A nanobody on a GNAT acetyltransferase: reading the interface one substitution at a time

The surface covered by this binder is a mixed one. Helices supply greasy side chains and some acidic ones, neighbouring strands add polar and charged groups, and a loop between them offers exposed backbone that a binder can pair with. The target is a GNAT-family acetyltransferase from Corynebacterium, possibly one domain of the full protein; enzymes of this family typically transfer an acetyl group from acetyl-CoA to a substrate. The binder is a nanobody, a single antibody domain that meets its target mainly through three loops, CDR1, CDR2 and CDR3. Every structure and every binding effect described here was computed by a model, not observed in an experiment.

Target sequence: MQVETLEIPGATLMPWSNLAQSENLDDIAVDLQRSCMDPATQEFTTVPKNYTLNMAFEFLRGDALRWAIMANDRYCGNIEVREDPRGYSVGYNLAPWARGKGLMRAALEAAAQWAWNQGIACLIIEIAPANVASQKVAEAVGAKLVEKGELLTYEYCPARGATPAAGGA

Starting nanobody sequence: QVQLVESGGGLVRPGGSLRLSCAASGSDFLFGLMGWYRQAPGKQRELVARIKDDGTTKYADSVKGRFTISRDNAKNAVYLQMNSLKPEDTAVYYCNAGAGFNPSSKYWGQGTQVTVSS

Structure prediction before any mutation:
């Protein structure tokens, strides 16, 4: 599986692997670091509290099914699809300067459509109960709450299931 | 390329103690959250304890007061001191760590067996 560039209103979802060749790599690393120092990001994710620029470069060099959300040549967040014992999960984060503009909903819809086209049936979304903004995004795209625990678990499936390999028969 | 390797499991009598250790390789970044989960036969994996890089901890009610989680940020390592062990603590214990934009830690160790029996 390889991610590909996806266009959404007001932004581009750029494959993470393309960032290493970007003319803007240093600016993206600074923005990533600043995004990770945000209190909401630190509360709702597993990023380290004292996030350094070197940590940002290391994360940028990482390989994953991940997109950078890019608007006006600025890093605005990321979205990642990962293998999970329950199938596949999706995680996402917007930088503080990109919030409140409908961008995460659009990015999540685009990444989910890509995932379904790869044959992934549904995406698991784990959300902290205190993260109301993320819950609203999940509900807005039509994901369904399927489990309550320390985290809320949503399942985001297409309106119809993915066409199985037998679908052509 | 993160690898987590647990050690310190074994067989111990009720009331005994064990100390679990988990070492991470792939030393290019600090984990924001590290922890221990356990899974007994026929049961779901459950949180035992977790610790943030600032030292903030959380424990399962069943182990509170008996287990102590600690970490060494310079070594990217996490430890679980298990005291007053009971037969119900018998499980495979898994190290868990995260440094990404997910609310839960996504890296898992292979597990170490802890058996508490007479």
């Amino acid at each position: 599986m390889q991610v590909e560039t996806l266009e959404i209103p007001g932004a581009t979802l750029m494959p993470w692997s393309n960032l290493a060749q970007s003319e803007n790599l240093d600016d993206i690393a600074v923005d990533l670091q600043r995004s990770c120092m945000d209190p909401a990001t630190q509360e709702f994710t597993t990023v380290p509290k004292n996030y350094t620029l070197n940590m940002a470069f290391e994360f940028l060099r990482g390989d994953a099914l991940r997109w950078a959300i890019m608007a006006n040549d600025r890093y605005c967040g990321n979205i990642e699809v990962r293998e999970d014992p329950r199938g596949y999960s999706v995680g996402y984060n917007l930088a503080p300067w990109a919030r409140g503009k409908g961008l995460m909903r659009a990015a999540l819809e685009a990444a989910a459509q890509w995932a379904w086209n790869q044959g992934i049936a549904c995406l698991i979304i784990e959300i902290a109960p205190a993260n109301v903004a993320s819950q609203k995004v999940a509900e807005a795209v039509g994901a369904k709450l399927v489990e309550k625990g320390e985290l809320l678990t949503y399942e985001y499936c297409p309106a119809r299931g993915a066409t199985p390999a037998a679908g052509g028969a | 390329q993160v690898q987590l390797v647990e050690s310190g499991g074994g067989l111990v009598r009720p009331g005994g103690s064990l100390r679990l250790s988990c070492a991470a390789s792939g030393s290019d970044f600090l984990f924001g959250l590290m922890g221990w989960y356990r899974q007994a036969p026929g049961k779901q994996r459950e949180l035992v304890a977790r610790i943030k890089d600032d030292g903030t901890t959380k424990y399962a009610d069943s182990v509170k007061g008996r287990f102590t989680i600690s970490r060494d940020n310079a070594k990217n390592a996490v430890y679980l001191q298990m005291n007053s062990l009971k037969p119900e603590d018998t499980a495979v214990y898994y190290c868990n760590a995260g440094a990404g934009f997910n609310p839960s830690s996504k890296y898992w160790g292979q597990g170490t067996q802890v058996t508490v029996s007479s």

Residues are numbered sequentially along each chain, so the nanobody numbers do not follow an antibody numbering scheme. In the starting design, CDR3 lay at the centre. The binder's Phe101 packed among the target's Leu32, Cys36, Thr41, Thr45, Val47, Phe59, Asn78 and Asn93, while Gly100 and Asn102 paired backbone to backbone with the target loop around Thr46. CDR1 approached Thr46 and Met55, and CDR2 approached Pro48 and Lys49. Each design below changed the template, meaning the best design up to that point.

1. The first design carried the substitution phenylalanine 31 to tryptophan, in CDR1. In the template, Phe31 only grazed the target's Pro48. The change is predicted to be strongly deleterious to binding, and the template was kept. The model could not place the new design on the target with confidence, so no contacts can be assigned to Trp31. Tryptophan is larger than phenylalanine, and the extra bulk may not have been accommodated here.

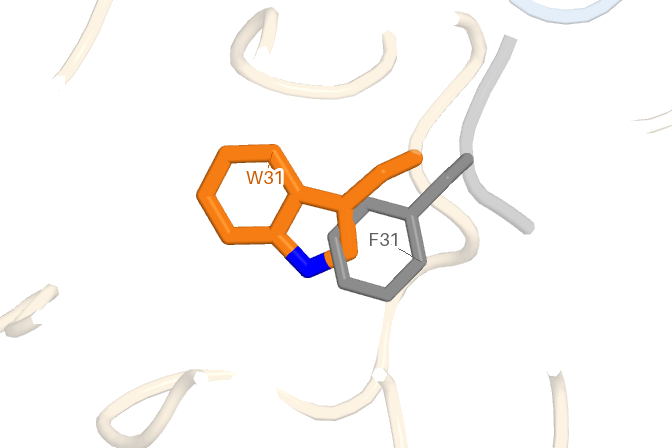
Close-up of phenylalanine 31 to tryptophan, with the old side chain in gray and the new one in orange; no target residue (blue in these close-ups) is near enough to be drawn. Each close-up shows one of several predicted models, with close polar atoms joined by dashes; the text counts only contacts that most of the models share.

2. Next came aspartate 28 to lysine, also in CDR1. Asp28 sat near the target's Glu58, two negative charges side by side, so a positive residue might look like an obvious remedy. The substitution is nevertheless predicted to diminish binding, and Asp28 stayed. Lys28 made only slight contact with Glu58, and the whole binder shifted in the model. Leu30 no longer packed on Met55, Phe101 lost its packing on Thr45, and Asn102 lost its backbone pairing with Thr46. Those losses may have outweighed any relief of repulsion, though the contacts do not show why the binder moved.

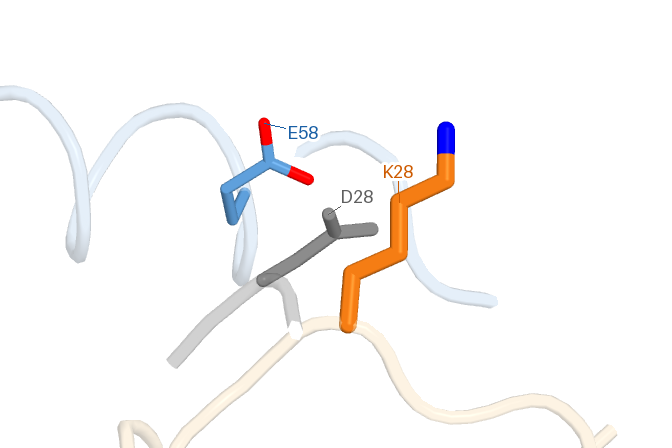
Close-up of aspartate 28 to lysine, with the target's Glu58.

3. Glycine 98 to alanine tested the start of CDR3, where Gly98 lightly touched the target's Thr46. This design is predicted to hurt binding badly, so the glycine was retained. No reliable placement emerged from the model, leaving the contacts of Ala98 unknown. The substitution adds just one methyl group; perhaps even that small increase in size was poorly tolerated at this point in the loop.

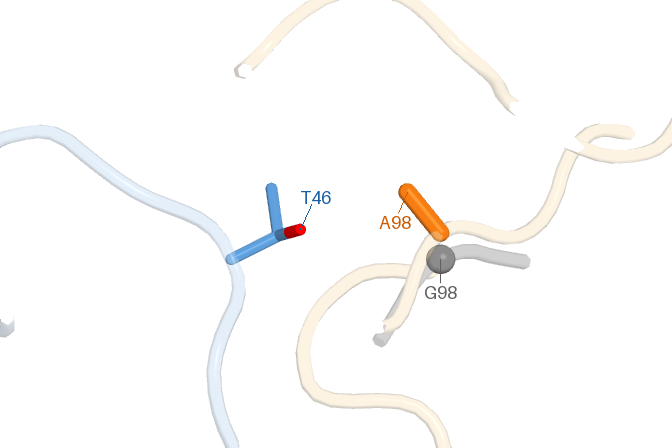
Close-up of glycine 98 to alanine, with the target's Thr46.

4. In CDR2, aspartate 54 was changed to leucine. Asp54 packed on the target's Lys49 and formed a salt bridge with it, negative against positive. A large loss of binding is predicted, and the template again remained as it was. The model gave no dependable position for the leucine design. A likely contributor is the loss of charge: leucine is greasy and cannot form a salt bridge with lysine.

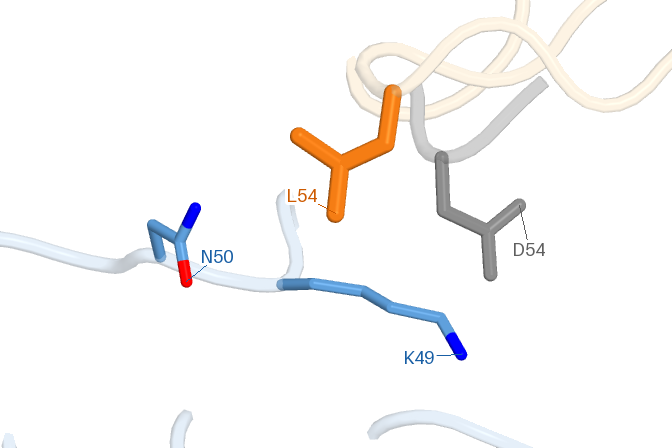
Close-up of aspartate 54 to leucine, with the target's Lys49 and Asn50.

5. Tyrosine 107 to histidine fell near the end of CDR3, at a residue with no lasting contact with the target. The substitution is expected to hurt binding severely, and Tyr107 was kept. The binder could not be positioned confidently, and the template's contacts do not explain so large an effect. One possibility is that Tyr107 helps to support the loop from within the nanobody, a role that the smaller, more polar histidine might fill less well.

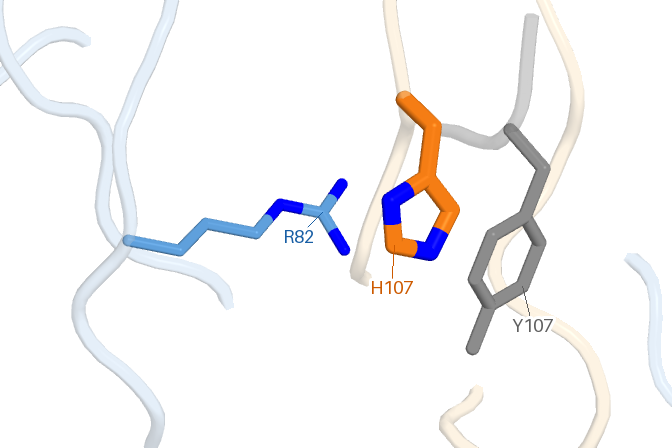
Close-up of tyrosine 107 to histidine, with the target's Arg82.

6. This design combined three substitutions: glycine 32 to leucine, phenylalanine 101 to tyrosine and tyrosine 107 to phenylalanine. Gly32 made a backbone-to-backbone hydrogen bond with the target's Thr46, Phe101 filled the greasy region around Cys36, Val47 and Phe59, and Tyr107 had no steady contact. Together the changes are predicted to be highly deleterious, and none was carried forward. Without a trustworthy placement, the new contacts cannot be read. The added bulk at 32 or the added hydroxyl at 101 could have been at fault, but this combination cannot separate them.

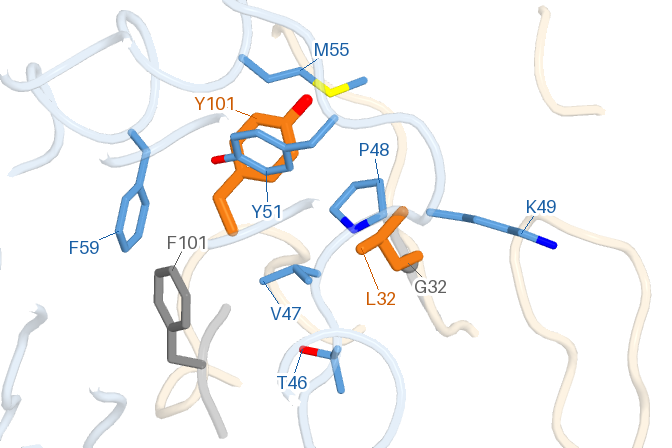
Close-up of phenylalanine 101 to tyrosine and glycine 32 to leucine, laid onto the earlier design's position, with the target's Thr46, Val47, Pro48, Lys49, Tyr51, Met55 and Phe59.

7. Glycine 32 to arginine changed that CDR1 position alone. The template still had Gly32 paired through its backbone with Thr46. Binding is predicted to be greatly diminished, so glycine stayed at 32. Here too the model lacked confidence in any arrangement of the two proteins. A long, charged side chain in place of a glycine may simply have been too large for this close approach to the target.

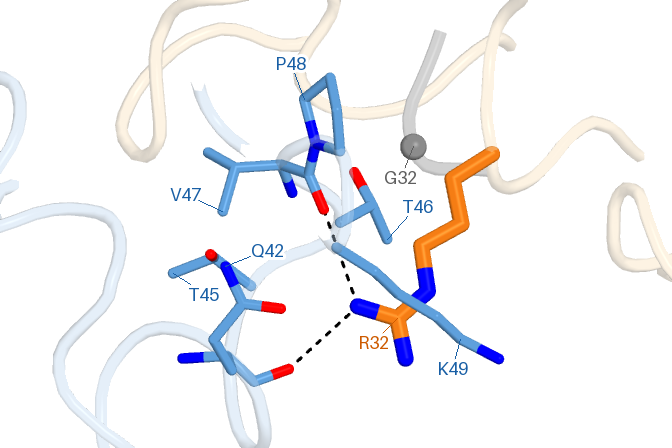
Close-up of glycine 32 to arginine, with the target's Gln42, Thr45, Thr46, Val47, Pro48 and Lys49.

8. Leucine 33 to valine altered the neighbouring CDR1 residue, which packed on the target's Thr46. The substitution is predicted to be beneficial, and Val33 became part of the template. Valine also packed on Thr46, so the listed contacts do not account for the gain. Its smaller side chain may fit this spot somewhat better while remaining greasy.

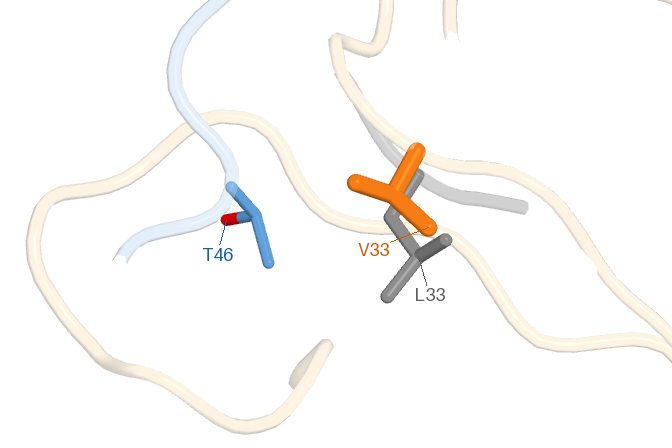
Close-up of leucine 33 to valine, with the target's Thr46.

9. Three substitutions were then made together: lysine 52 to arginine in CDR2, and phenylalanine 101 to proline and lysine 106 to glutamate in CDR3. Lys52 had grazed Gln42 and Glu43, Phe101 had packed broadly across the greasy region, and Lys106 had only brushed Glu80 and Arg82. The set is predicted to boost binding, and all three joined the template. The side chain of Arg52 now hydrogen bonded to the backbone of Gln42, Thr45 and Val47. Pro101 kept packing on Cys36, Val47 and Phe59 and added a hydrogen bond from its backbone to Asn78, while Glu106 formed a salt bridge with Arg82. Asn102 and Pro103 gained packing on Gly91, and the backbone of Ser105 reached Arg82; in exchange, Leu30 lost Met55 and Pro103 lost Glu126 and Leu151. The opposite charges of Glu106 and Arg82 offer one plausible reason for the gain, but the share of each substitution is unknown.

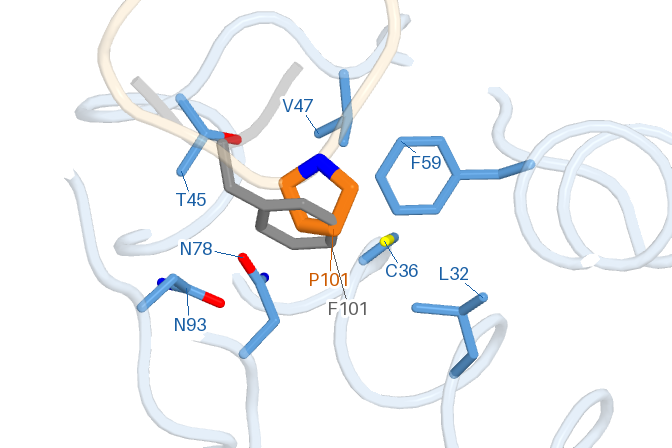
Close-up of phenylalanine 101 to proline, with the target's Leu32, Cys36, Thr45, Val47, Phe59, Asn78 and Asn93.

10. Glycine 32 to valine returned to CDR1, where the glycine still shared its backbone hydrogen bond with Thr46. This substitution is predicted to be severely deleterious, and the template did not change. No confident arrangement was found, so what Val32 would touch is uncertain. Since valine is compact and uncharged, unlike arginine, the likelier common problem is the presence of a bulky side chain rather than its charge.

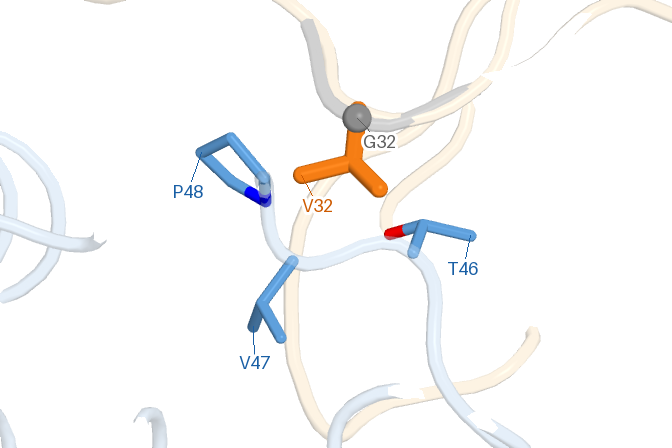
Close-up of glycine 32 to valine, laid onto the earlier design's position, with the target's Thr46, Val47 and Pro48.

11. This CDR3 design joined glycine 100 to proline, proline 101 to valine and proline 103 to leucine. Gly100 had bonded through its backbone to Thr46 and Val47, Pro101 had packed on Cys36, Val47 and Phe59, and Pro103 had packed on Gly91. The trio is expected to hurt binding greatly, and it was not adopted. The binder shifted: Pro100 packed on Phe59 without the former backbone bonds, Val101 packed on Leu32, Cys36 and Phe59, and Leu103 packed on Thr41, Thr45 and Asn93. Val101 and Leu103 also made backbone bonds, to Asn93 and Tyr92 respectively. Meanwhile Arg52 lost its bonds to Gln42 and Thr45, and Asn102 lost its pairing with Thr46. More greasy packing apparently did not compensate for the lost hydrogen bonds, although no single substitution can be blamed.

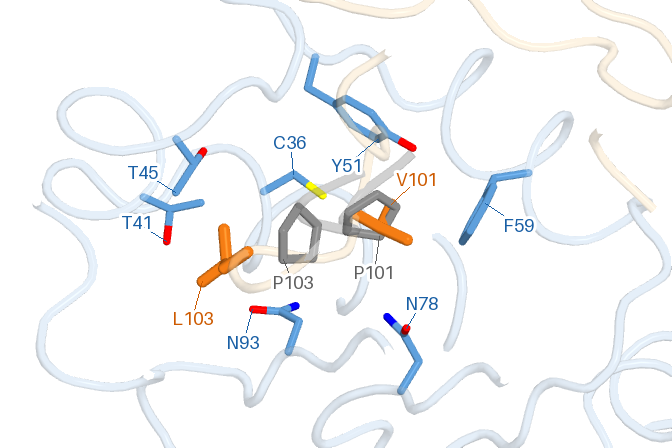
Close-up of proline 101 to valine and proline 103 to leucine, with the target's Cys36, Thr41, Thr45, Tyr51, Phe59, Asn78 and Asn93.

12. Glutamate 106 to glycine removed the side chain that formed a salt bridge with the target's Arg82. Binding is predicted to be diminished, and Glu106 was retained. Gly106 still reached Arg82 with a backbone hydrogen bond, and the binder's Arg50 gained a salt bridge with Glu150. Elsewhere, however, Arg52 and Gly100 lost their bonds to Val47, and Asn102 lost its pairing with Thr46. The missing negative charge opposite Arg82 is a reasonable partial explanation.

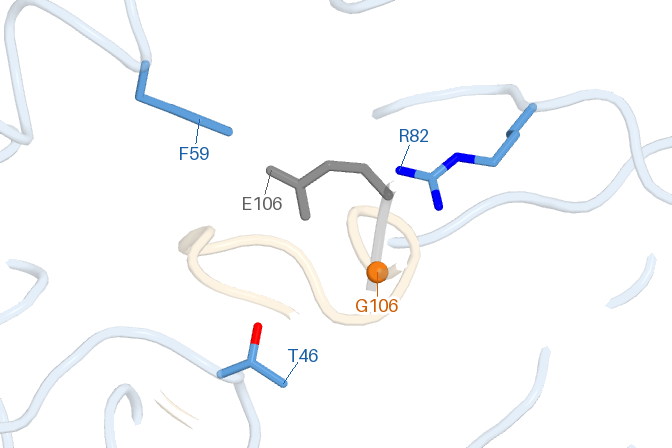
Close-up of glutamate 106 to glycine, with the target's Thr46, Phe59 and Arg82.

13. Glycine 100 to lysine tested a long, positive side chain at a CDR3 position whose backbone bonded to Thr46 and Val47. The effect is predicted to be neutral, and the template kept its glycine. Lys100 preserved the backbone bonds to Thr46, packed on Phe59 and formed a salt bridge with Glu80, but it also lay near the positive Arg66 and Arg82. Asn102 gave up its backbone pairing with Thr46 while its side chain bonded to Arg82, and Ser104 and Ser105 lost their backbone bonds to Arg82. Attraction to Glu80 may have been offset by repulsion from the two arginines.

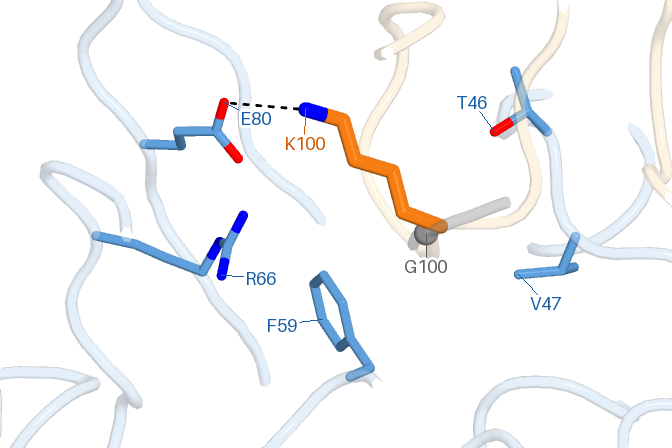
Close-up of glycine 100 to lysine, with the target's Thr46, Val47, Phe59, Arg66 and Glu80.

14. Asparagine 102 to alanine trimmed a CDR3 residue that packed on Gly91 and paired through its backbone with Thr46. The change is predicted to be deleterious, and Asn102 remained in place. Ala102 made only marginal contact with Thr45, Thr46 and Asn78, and neither of the earlier interactions persisted. The smaller side chain offers less surface for packing, which may explain part of the loss.

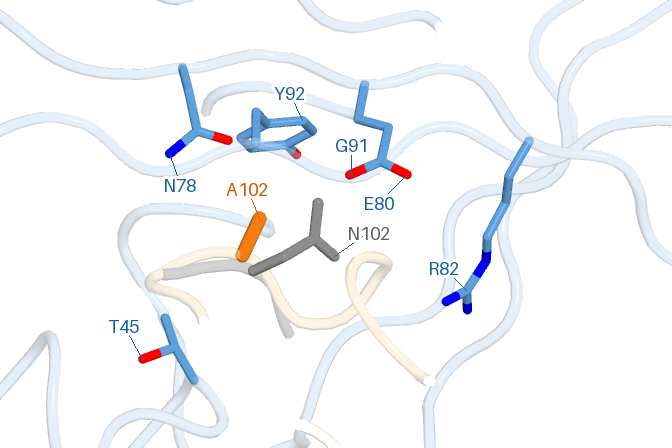
Close-up of asparagine 102 to alanine, with the target's Thr45, Asn78, Glu80, Arg82, Gly91 and Tyr92.

15. Aspartate 53 to leucine replaced a CDR2 residue that packed on Pro48 and used its side chain to hydrogen bond to the backbone of Lys49. A severe drop in binding is predicted, and aspartate was kept. The model offered no firm placement from which to read new contacts. Leucine can pack against proline, but its side chain cannot form hydrogen bonds, so the lost bond to Lys49 is a likely factor.

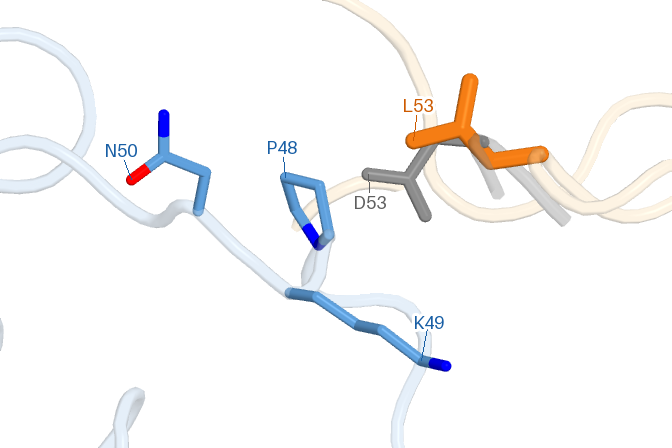
Close-up of aspartate 53 to leucine, with the target's Pro48, Lys49 and Asn50.

16. Leucine 30 to asparagine, arginine 52 to tyrosine and serine 104 to alanine were introduced together. Leu30 had made slight contact with Pro48 and Met55, the side chain of Arg52 had bonded to the backbone of Gln42, Thr45 and Val47, and Ser104 had bonded to Arg82 through its backbone. The combination is predicted to be strongly deleterious, and the template stood. Asn30 barely met Pro48, and Tyr52 found no steady partner. Ala104 kept the backbone bond to Arg82, but Ser105 lost its own. Losing the charged, hydrogen-bonding Arg52 side chain may have mattered most, although the grouped changes leave that unproven.

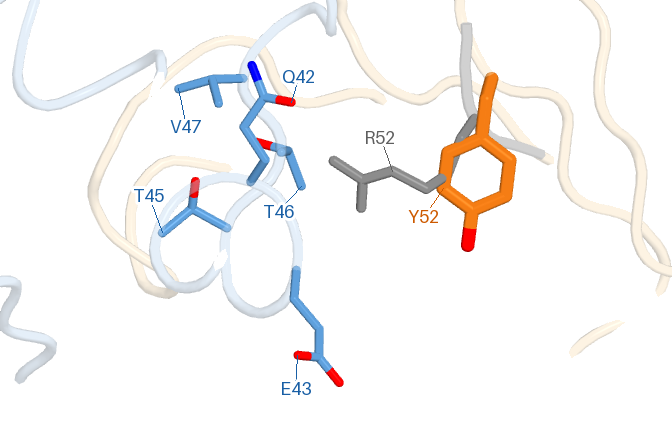
Close-up of arginine 52 to tyrosine, with the target's Gln42, Glu43, Thr45, Thr46 and Val47.

The best design overall was the one from paragraph 9. It carried leucine 33 to valine, lysine 52 to arginine, phenylalanine 101 to proline and lysine 106 to glutamate, and it is predicted to bind far better than the starting design.

Final nanobody sequence: QVQLVESGGGLVRPGGSLRLSCAASGSDFLFGVMGWYRQAPGKQRELVARIRDDGTTKYADSVKGRFTISRDNAKNAVYLQMNSLKPEDTAVYYCNAGAGPNPSSEYWGQGTQVTVSS

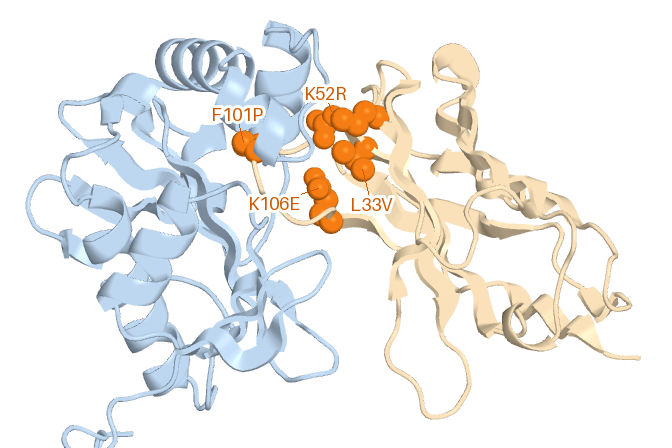
The whole final complex, with the target in pale blue, the binder in pale orange and the side chains that differ from the start shown as orange spheres.

What this target wants from a binder, as far as the predictions go, is close backbone pairing with the loop around Thr46 and Val47, framed by well-matched polar and charged contacts. At binder position 32 they favor glycine: arginine and valine each did badly alone, and leucine failed within a group. Position 33 favors a small greasy residue, with valine preferred to leucine. Glycine is also favored at 98, where even alanine was costly. Position 100 is less strict, since lysine was neutral there, while proline appeared only in a failed combination.

In CDR2, the predictions favor keeping aspartate at 53 and 54, facing Pro48 and Lys49, and avoiding leucine at either. Arginine at 52 suits the exposed backbone of Gln42, Thr45 and Val47, but its benefit was never isolated. In CDR3, proline at 101 belonged to the successful group and fits the greasy patch around Cys36, Val47 and Phe59, again without separate proof. Asparagine at 102 is favored over alanine, and glutamate at 106, opposite Arg82, over glycine.

Two cautions complete the picture. A charge swap that looks sensible on paper can disappoint, as lysine at 28 did near Glu58. Residues with little or no target contact, such as Phe31 and Tyr107, can still matter: the predictions favor leaving both alone over changing them to tryptophan and histidine.